# Shaping a minibinder against endoribonuclease YbeY

The target, bacterial endoribonuclease YbeY: MPLKPLALSLQWGRFDAAAAQRSALPRHLIRRWIRHALTTDAEITVRIVGADEGRQLNRTYRNKDYATNVLTFVYSQAPLVTADLLLCAPVIEREAQQQGKHLQAHYAHMLVHGTLHAQGWDHEGSADADAMQARETQIMQALGFADPYARQPG

The starting minibinder, 70 residues long: MSEKERRVAELDAEIAELLRAFKRGEISYAEALRRLHRIHRRYIELGADSWEKIVKALKRIPEIKEAAAQ

The two are predicted to dock like this:
Amino acid sequence: MPLKPLALSLQWGRFDAAAAQRSALPRHLIRRWIRHALTTDAEITVRIVGADEGRQLNRTYRNKDYATNVLTFVYSQAPLVTADLLLCAPVIEREAQQQGKHLQAHYAHMLVHGTLHAQGWDHEGSADADAMQARETQIMQALGFADPYARQPG
Amino acid sequence: MSEKERRVAELDAEIAELLRAFKRGEISYAEALRRLHRIHRRYIELGADSWEKIVKALKRIPEIKEAAAQ
């Protein structure tokens, strides 16, 4: 099946580790990871930010004073998904380190997760969460990554 | 005022008008979101800071489900 067209805007916020993470996360990989999660045409903006901007935007939108790994804003769904994905680099890096994951793998998972959410995948019930996680695992493995929900042995 | 600053001010005004139109019921939820997305992309094209403005606007466009379509 051919991959669906994606118009991607990629932005990097200002934070101390931006240059190092940017070199590990070239645009063509981010685009490939998102496109493998698409079943429809899409226009997606990805912004990768530091902890302060991540906390501020989560406070503004969800009234919560902490940074989260991925924040998704959906404007439309099929036949054209339009969405913004906000990724908090230090949260994602910390999670990757704590879980023994390669940084690219954890970013790919966050982007796949956010892209599925933008397309209307939901995880409010336990059955919906199981279905979404199964789909994420299928996409991640097709990209050549390990199952993102397998815990590493301590 | 630079040309970029003028165009940013125009986009700021477009958000304000969008929110007014939505609050008055002149445009639908779906139309408000489509317009806001286009405005966000125009900020991005200018290289202007936009995310807090867009997120604040999104909070003022609450979803109204079709469950009341009777």
């Amino acid at each position: 099946m051919p991959l669906k067209p994606l118009a991607l805007s990629l932005q990097w916020g200002r934070f101390d580790a931006a240059a190092a993470q940017r070199s590990a996360l070239p645009r063509h990989l981010i685009r490939r990871w998102i496109r493998h999660a698409l079943t429809t045409d899409a226009e997606i903006t990805v912004r990768i930010v530091g902890a302060d901007e991540g906390r501020q935007l989560n406070r503004t939108y969800r009234n919560k004073d902490y940074a989260t790994n991925v924040l998704t804003f959906v404007y439309s769904q099929a036949p054209l998904v339009t969405a913004d994905l906000l990724l908090c680099a230090p949260v994602i890096e910390r999670e990757a380190q704590q879980q023994g994951k390669h940084l690219q793998a954890h970013y790919a998972h966050m982007l796949v997760h956010g892209t599925l959410h933008a397309q209307g995948w939901d995880h409010e019930g336990s059955a919906d969460a199981d279905a979404m996680q199964a789909r994420e695992t299928q996409i991640m493995q097709a990209l050549g990554f390990a199952d993102p929900y397998a815990r590493q042995p301590g | 005022m630079s040309e970029k600053e003028r165009r940013v001010a125009e986009l700021d005004a477009e958000i304000a008008e969008l929110l007014r139109a939505f609050k008055r019921g002149e445009i639908s939820y779906a139309e408000a979101l489509r317009r806001l997305h286009r405005i966000h992309r125009r900020y991005i094209e200018l290289g202007a800071d936009s995310w807090e403005k867009i997120v604040k606007a999104l909070k003022r466009i609450p979803e109204i489900k079709e469950a009341a379509a009777q």

The site on YbeY spans several strands and a neighbouring helix. Binder helix 2 lies against the strands, around target Tyr75 and Asp84. Binder helix 3 reaches from the strands across to the target helix carrying Gln56, Leu57, Thr60 and Tyr61.

All structures and outcomes here are computed predictions, not measurements. Each mutant is built on the best design so far, called the baseline, and compared with it.

## Along the target helix and the adjoining strands

The first mutant puts methionine in place of binder Glu52, a helix 3 residue that hydrogen-bonds to target Gln56. It ranks better and becomes the baseline. Met52 rests against target Gln56, Leu57 and Thr60, which suggests that nonpolar packing suits this stretch of helix more than a charged hydrogen-bond partner does.

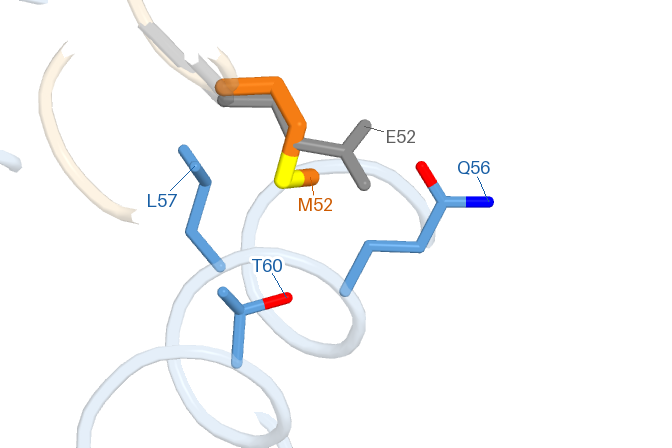
Methionine (orange) in place of binder Glu52 (gray), with target Gln56, Leu57 and Thr60 in blue. The close-ups each come from a single predicted structure, whose polar contacts are dashed; only those that persist from model to model count as bonds in the text.

Next come phenylalanine in place of binder Arg41, which hydrogen-bonds to target Ser9, and alanine in place of binder Leu58, which lies against target Phe73 and Tyr75. The pair ranks far worse. Phe41 finds no lasting partner, and Ala58 only grazes target Tyr61. Either the lost polar bond or the uncovered aromatic rings could be responsible.

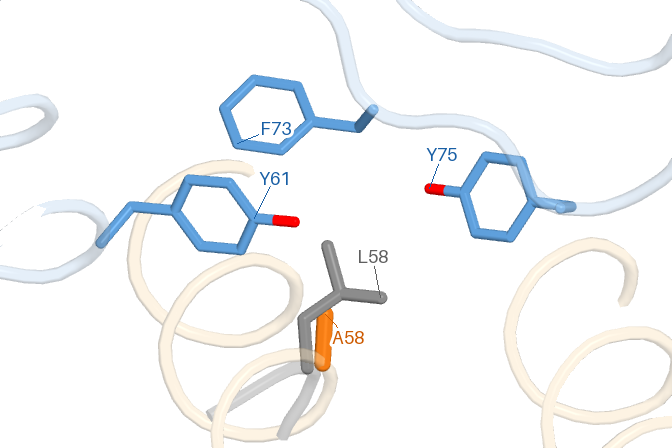
Alanine in place of binder Leu58, with target Tyr61, Phe73 and Tyr75.

Another mutant combines tyrosine in place of binder Leu36, which touches target Tyr75, with alanine in place of binder Met52, which covers target Gln56, Leu57 and Thr60. It is predicted to bind far worse. No reliable binding arrangement emerges, so crowding by the tyrosine and loss of methionine's packing are only possible explanations.

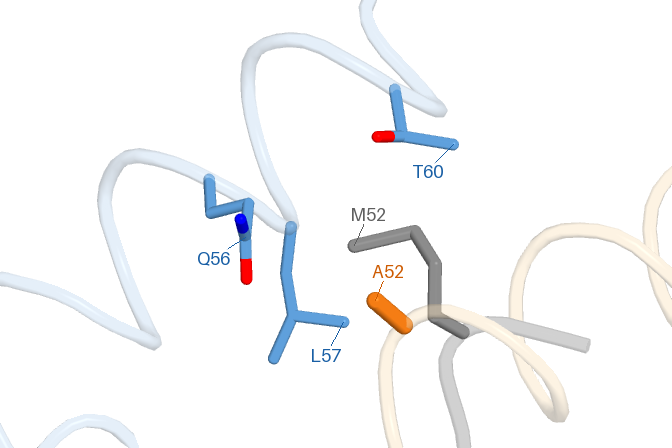
Alanine in place of binder Met52, with target Gln56, Leu57 and Thr60.

Binder Val55 nestles among target Leu57, Thr60, Tyr61 and Phe73. With methionine in place of Val55, the design ranks worse. Met55 keeps Tyr61 and Phe73 but loses Leu57 and Thr60. A compact, branched side chain probably fits this junction of helix and strand better than a long, flexible one.

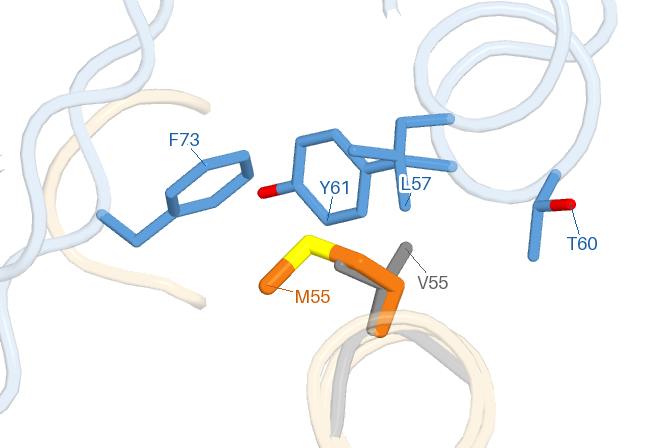
Methionine in place of binder Val55, with target Leu57, Thr60, Tyr61 and Phe73.

## Around target Tyr75

On binder helix 2, Leu33 leans on target Tyr75 while Arg41 bonds to target Ser9. A mutant with alanine in place of Leu33 and glutamate in place of Arg41 ranks far worse, and it cannot be placed on the target with confidence. A negative charge near target Glu43 may be repelled, but the shortened side chain at 33 could also contribute.

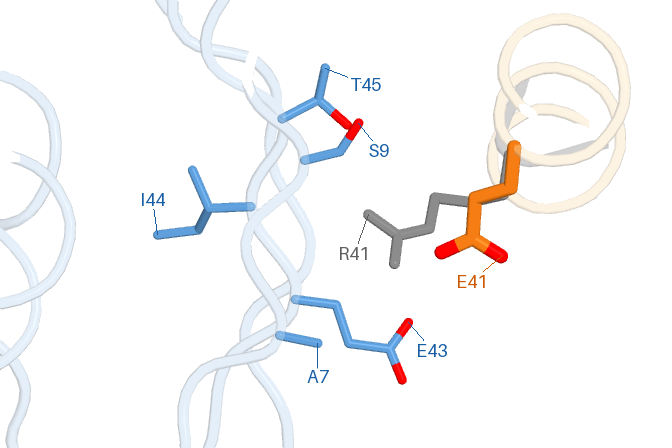
Glutamate in place of binder Arg41, with target Ser9, Glu43 and Thr45 among the residues drawn.

Arginine in place of binder Leu33 alters the same contact with target Tyr75, this time as a lone change. The ranking is about the same, and the baseline keeps leucine. Arg33 still lies against Tyr75 and hydrogen-bonds to the backbone of target Val74, while binder His40 gains a bond to Tyr75. Arginine's hydrocarbon stem may stand in for leucine, with the added bonds bringing no evident benefit.

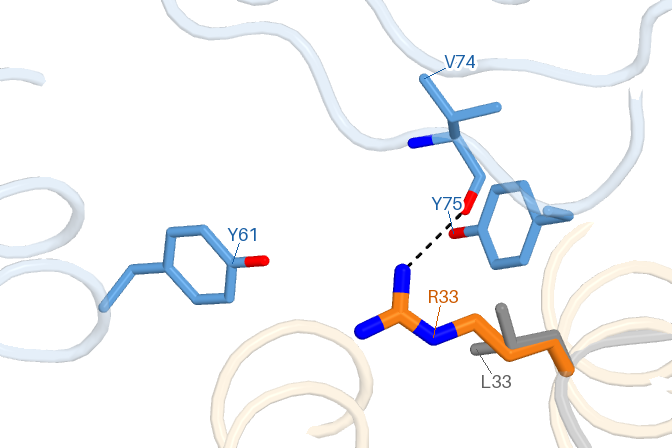
Arginine in place of binder Leu33, with target Tyr61, Val74 and Tyr75.

The next mutant carries tyrosine in place of binder His37, which touches target Glu43, Tyr75 and Thr82, and tryptophan in place of binder Leu58, which touches target Phe73 and Tyr75. It is predicted to bind better, and both changes join Met52 in the baseline.

Tyr37 hydrogen-bonds to target Glu43 and stays against Tyr75 and Thr82. Trp58 spreads over target Tyr61, Phe73, Val74 and Tyr75, with a hydrogen bond to Tyr75. Some packing is lost elsewhere, including that of binder Trp51 against target Phe73. The larger rings plausibly cover this surface more fully, though neither change can be credited alone.

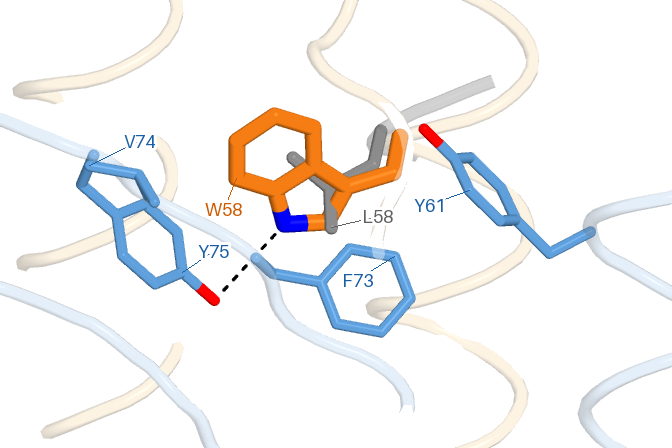
Tryptophan in place of binder Leu58, with target Tyr61, Phe73, Val74 and Tyr75.

## The face of the strands and the rim of the site

Binder Trp51 hydrogen-bonds to target Gln11 and sits against Gln11, Thr45, Arg47, Asp84 and Leu86. Asparagine in place of Trp51 ranks far worse and leaves no trustworthy model of the complex. Asparagine can form hydrogen bonds but cannot span the strands as an indole ring does, so broad packing is probably what is missed.

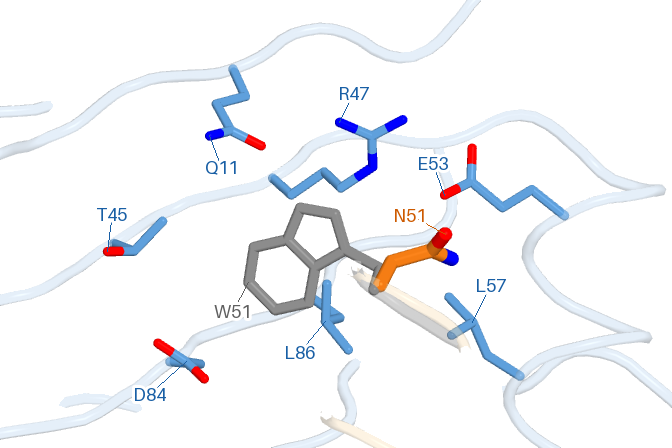
Asparagine in place of binder Trp51, laid onto the earlier design's pose, with target Gln11, Thr45, Arg47, Asp84 and Leu86.

Binder Lys56 only brushes target Thr60, and binder Lys65 makes no consistent contact. Arginine in place of Lys56, together with glutamine in place of Lys65, leaves the ranking essentially unchanged, and neither is kept. Arg56 likewise just skims Thr60. Both positions seem peripheral, although binder Arg41 and Lys59 lose their respective bonds to target Ser9 and the Thr60 backbone.

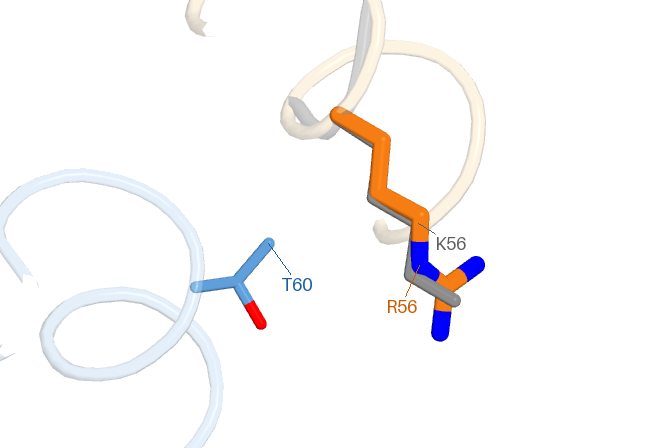
Arginine in place of binder Lys56, with target Thr60.

Lysine in place of binder Tyr37 exchanges the ring that bonds to target Glu43 and rests on Tyr75 and Thr82. Predicted binding is worse. Lys37 still touches Tyr75, hydrogen-bonds to target Thr45 and forms a salt bridge with target Asp84. Meanwhile, binder Arg41 trades its bonds to target Ser9 and Thr45 for a salt bridge with Glu43. Charged groups are costly to pull out of water, so the new pairings may not repay the loss of the ring.

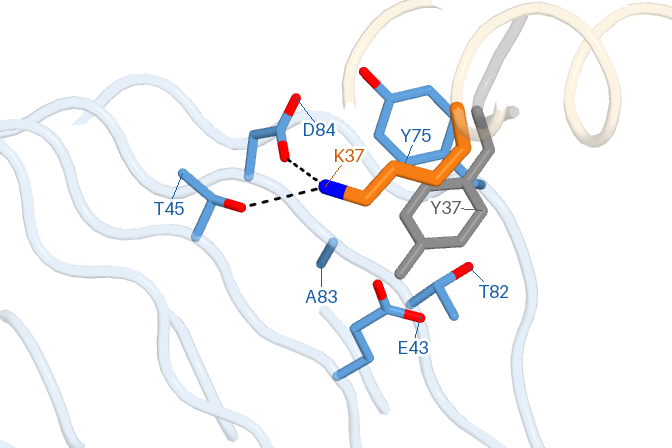
Lysine in place of binder Tyr37, with target Glu43, Thr45, Tyr75, Thr82 and Asp84.

Now take leucine in place of binder Arg41 and isoleucine in place of binder Trp58. The arginine bonds to target Ser9 and Thr45, and the tryptophan covers target Tyr61, Phe73, Val74 and Tyr75. This mutant ranks far worse. Leu41 scarcely reaches target Glu43, while Ile58 retains the aromatic neighbours but loses Val74 and the hydrogen bond to Tyr75. Lost polar contacts at either position, or reduced coverage at 58, may account for the fall.

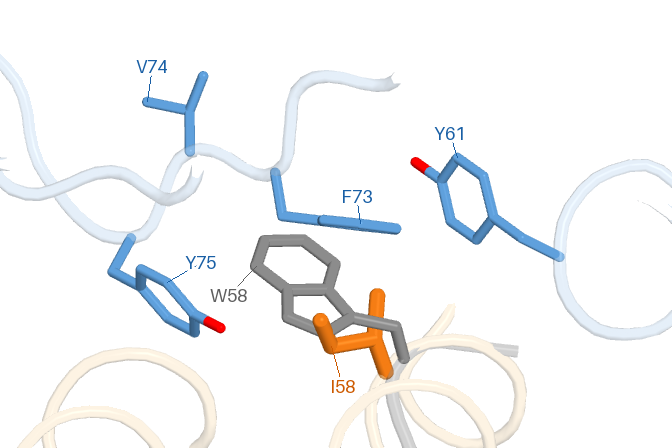
Isoleucine in place of binder Trp58, with target Tyr61, Phe73, Val74 and Tyr75.

## Binder helix 2 beside target Tyr75

Methionine in place of binder Leu33 comes with isoleucine in place of binder Tyr37. Both old residues contact target Tyr75, and Tyr37 also touches target Thr82 and bonds to Glu43. The design is predicted to bind far worse. The packing partners remain, but the bond from position 37 to Glu43 disappears, and binder Arg41 and Trp58 switch polar partners. As with lysine at 37, removing the ring may unsettle nearby bonds, though an effect of Met33 cannot be excluded.

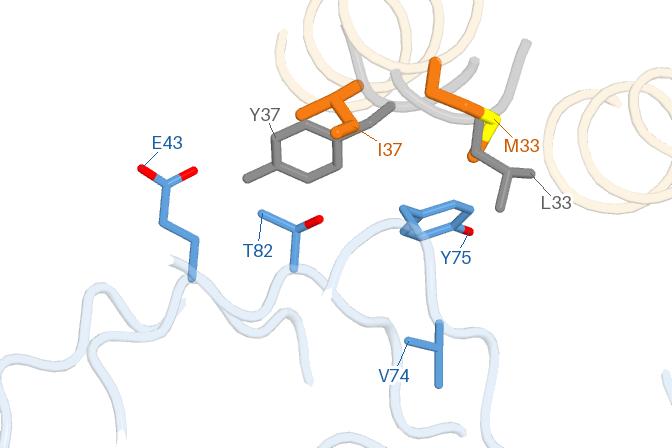
Isoleucine in place of binder Tyr37 and methionine in place of binder Leu33, with target Glu43, Val74, Tyr75 and Thr82.

Binder Leu36 also rests on target Tyr75. With isoleucine in place of Leu36, the mutant ranks worse. Ile36 still meets Tyr75, so the contacts do not explain the result. Branching closer to the backbone may suit this helical position less well.

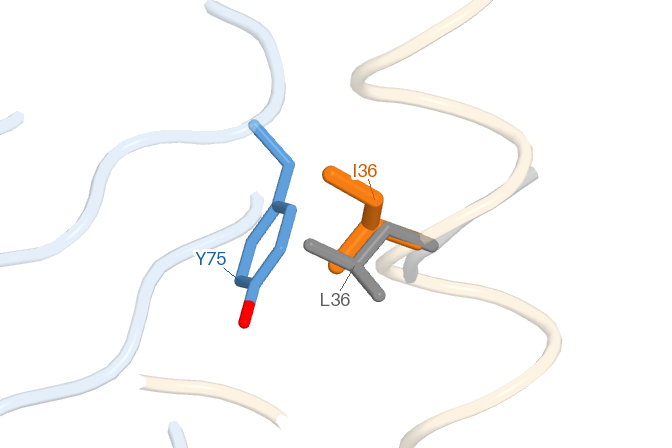
Isoleucine in place of binder Leu36, with target Tyr75.

## From the target helix across to Tyr75

Isoleucine in place of binder Met52 changes the side chain lying over target Gln56, Leu57 and Thr60. It ranks about level with the baseline, so methionine stays. Ile52 keeps Gln56 and Leu57 but not Thr60, suggesting that a sizeable nonpolar group against Gln56 and Leu57 is enough.

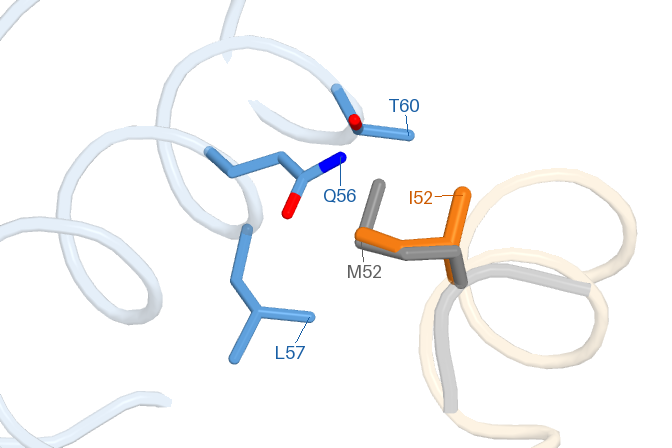
Isoleucine in place of binder Met52, with target Gln56, Leu57 and Thr60.

Binder Pro62, in helix 3, has no persistent contact with the target. A mutant with aspartate in place of Pro62 ranks better and becomes the baseline. Asp62 presses against target Tyr61 and hydrogen-bonds to it. Binder Lys59 now touches Tyr61 too, and shifts its hydrogen bond from the backbone of target Thr60 to that of Tyr61. The gain may come from these contacts, from relieving the helix of a proline, or from both.

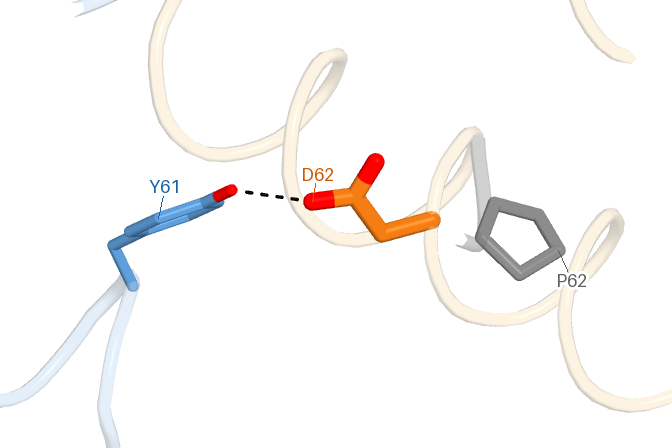
Aspartate in place of binder Pro62, with target Tyr61.

Aspartate in place of binder Leu36 changes a packing partner of target Tyr75. Predicted binding is worse, and leucine is retained. Asp36 hardly reaches the ring. Binder Trp58 loses its bond to Tyr75 and exchanges its packing against target Val74 for a backbone bond, while binder Asp62 loses its bond to target Tyr61. A short, charged side chain probably covers Tyr75 poorly, with effects that spread to helix 3.

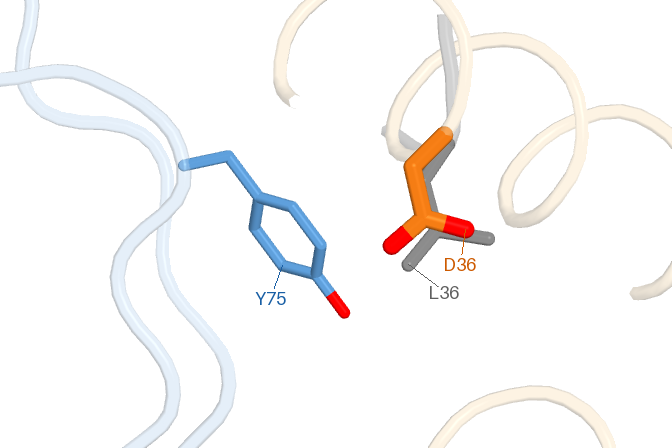
Aspartate in place of binder Leu36, with target Tyr75.

## The interface as a whole

The best design carries tyrosine in place of His37, methionine in place of Glu52, tryptophan in place of Leu58 and aspartate in place of Pro62. It ranks far better than the start, and its interface is predicted with confidence.

Its sequence: MSEKERRVAELDAEIAELLRAFKRGEISYAEALRRLYRIHRRYIELGADSWMKIVKAWKRIDEIKEAAAQ

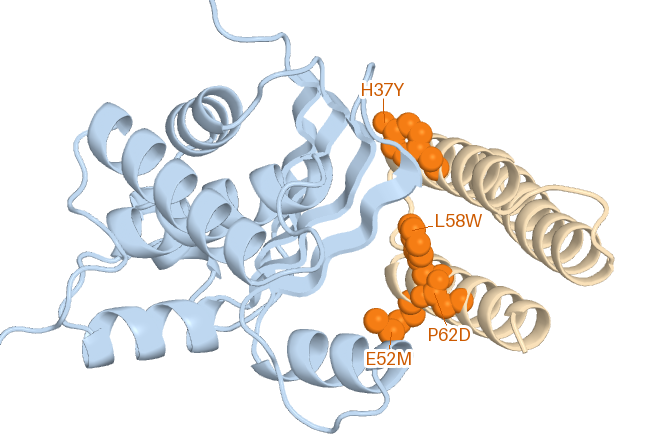
The whole final complex, with the target pale blue, the binder pale orange and the side chains that differ from the start as orange spheres.

On binder helix 3, the predictions favor tryptophan at 51 across the target strands, compact valine at 55, and methionine or isoleucine at 52 against the target helix. They also favor aspartate over proline at 62, beside target Tyr61. Tryptophan at 58 and, on helix 2, tyrosine at 37 are favored as a pair, each combining ring packing with a hydrogen bond. Beside target Tyr75, leucine is preferred at binder position 36, while 33 accepts leucine or arginine. Binder Arg41, which ends in a salt bridge with target Glu43, seems worth keeping, although it is never changed alone.

The predictions discourage shrinking binder Trp51, lengthening Val55, replacing the ring at 37, and putting isoleucine or aspartate at 36. Extra hydrogen bonds and salt bridges do not by themselves improve predicted binding. This surface appears to reward them when they accompany well-fitted packing.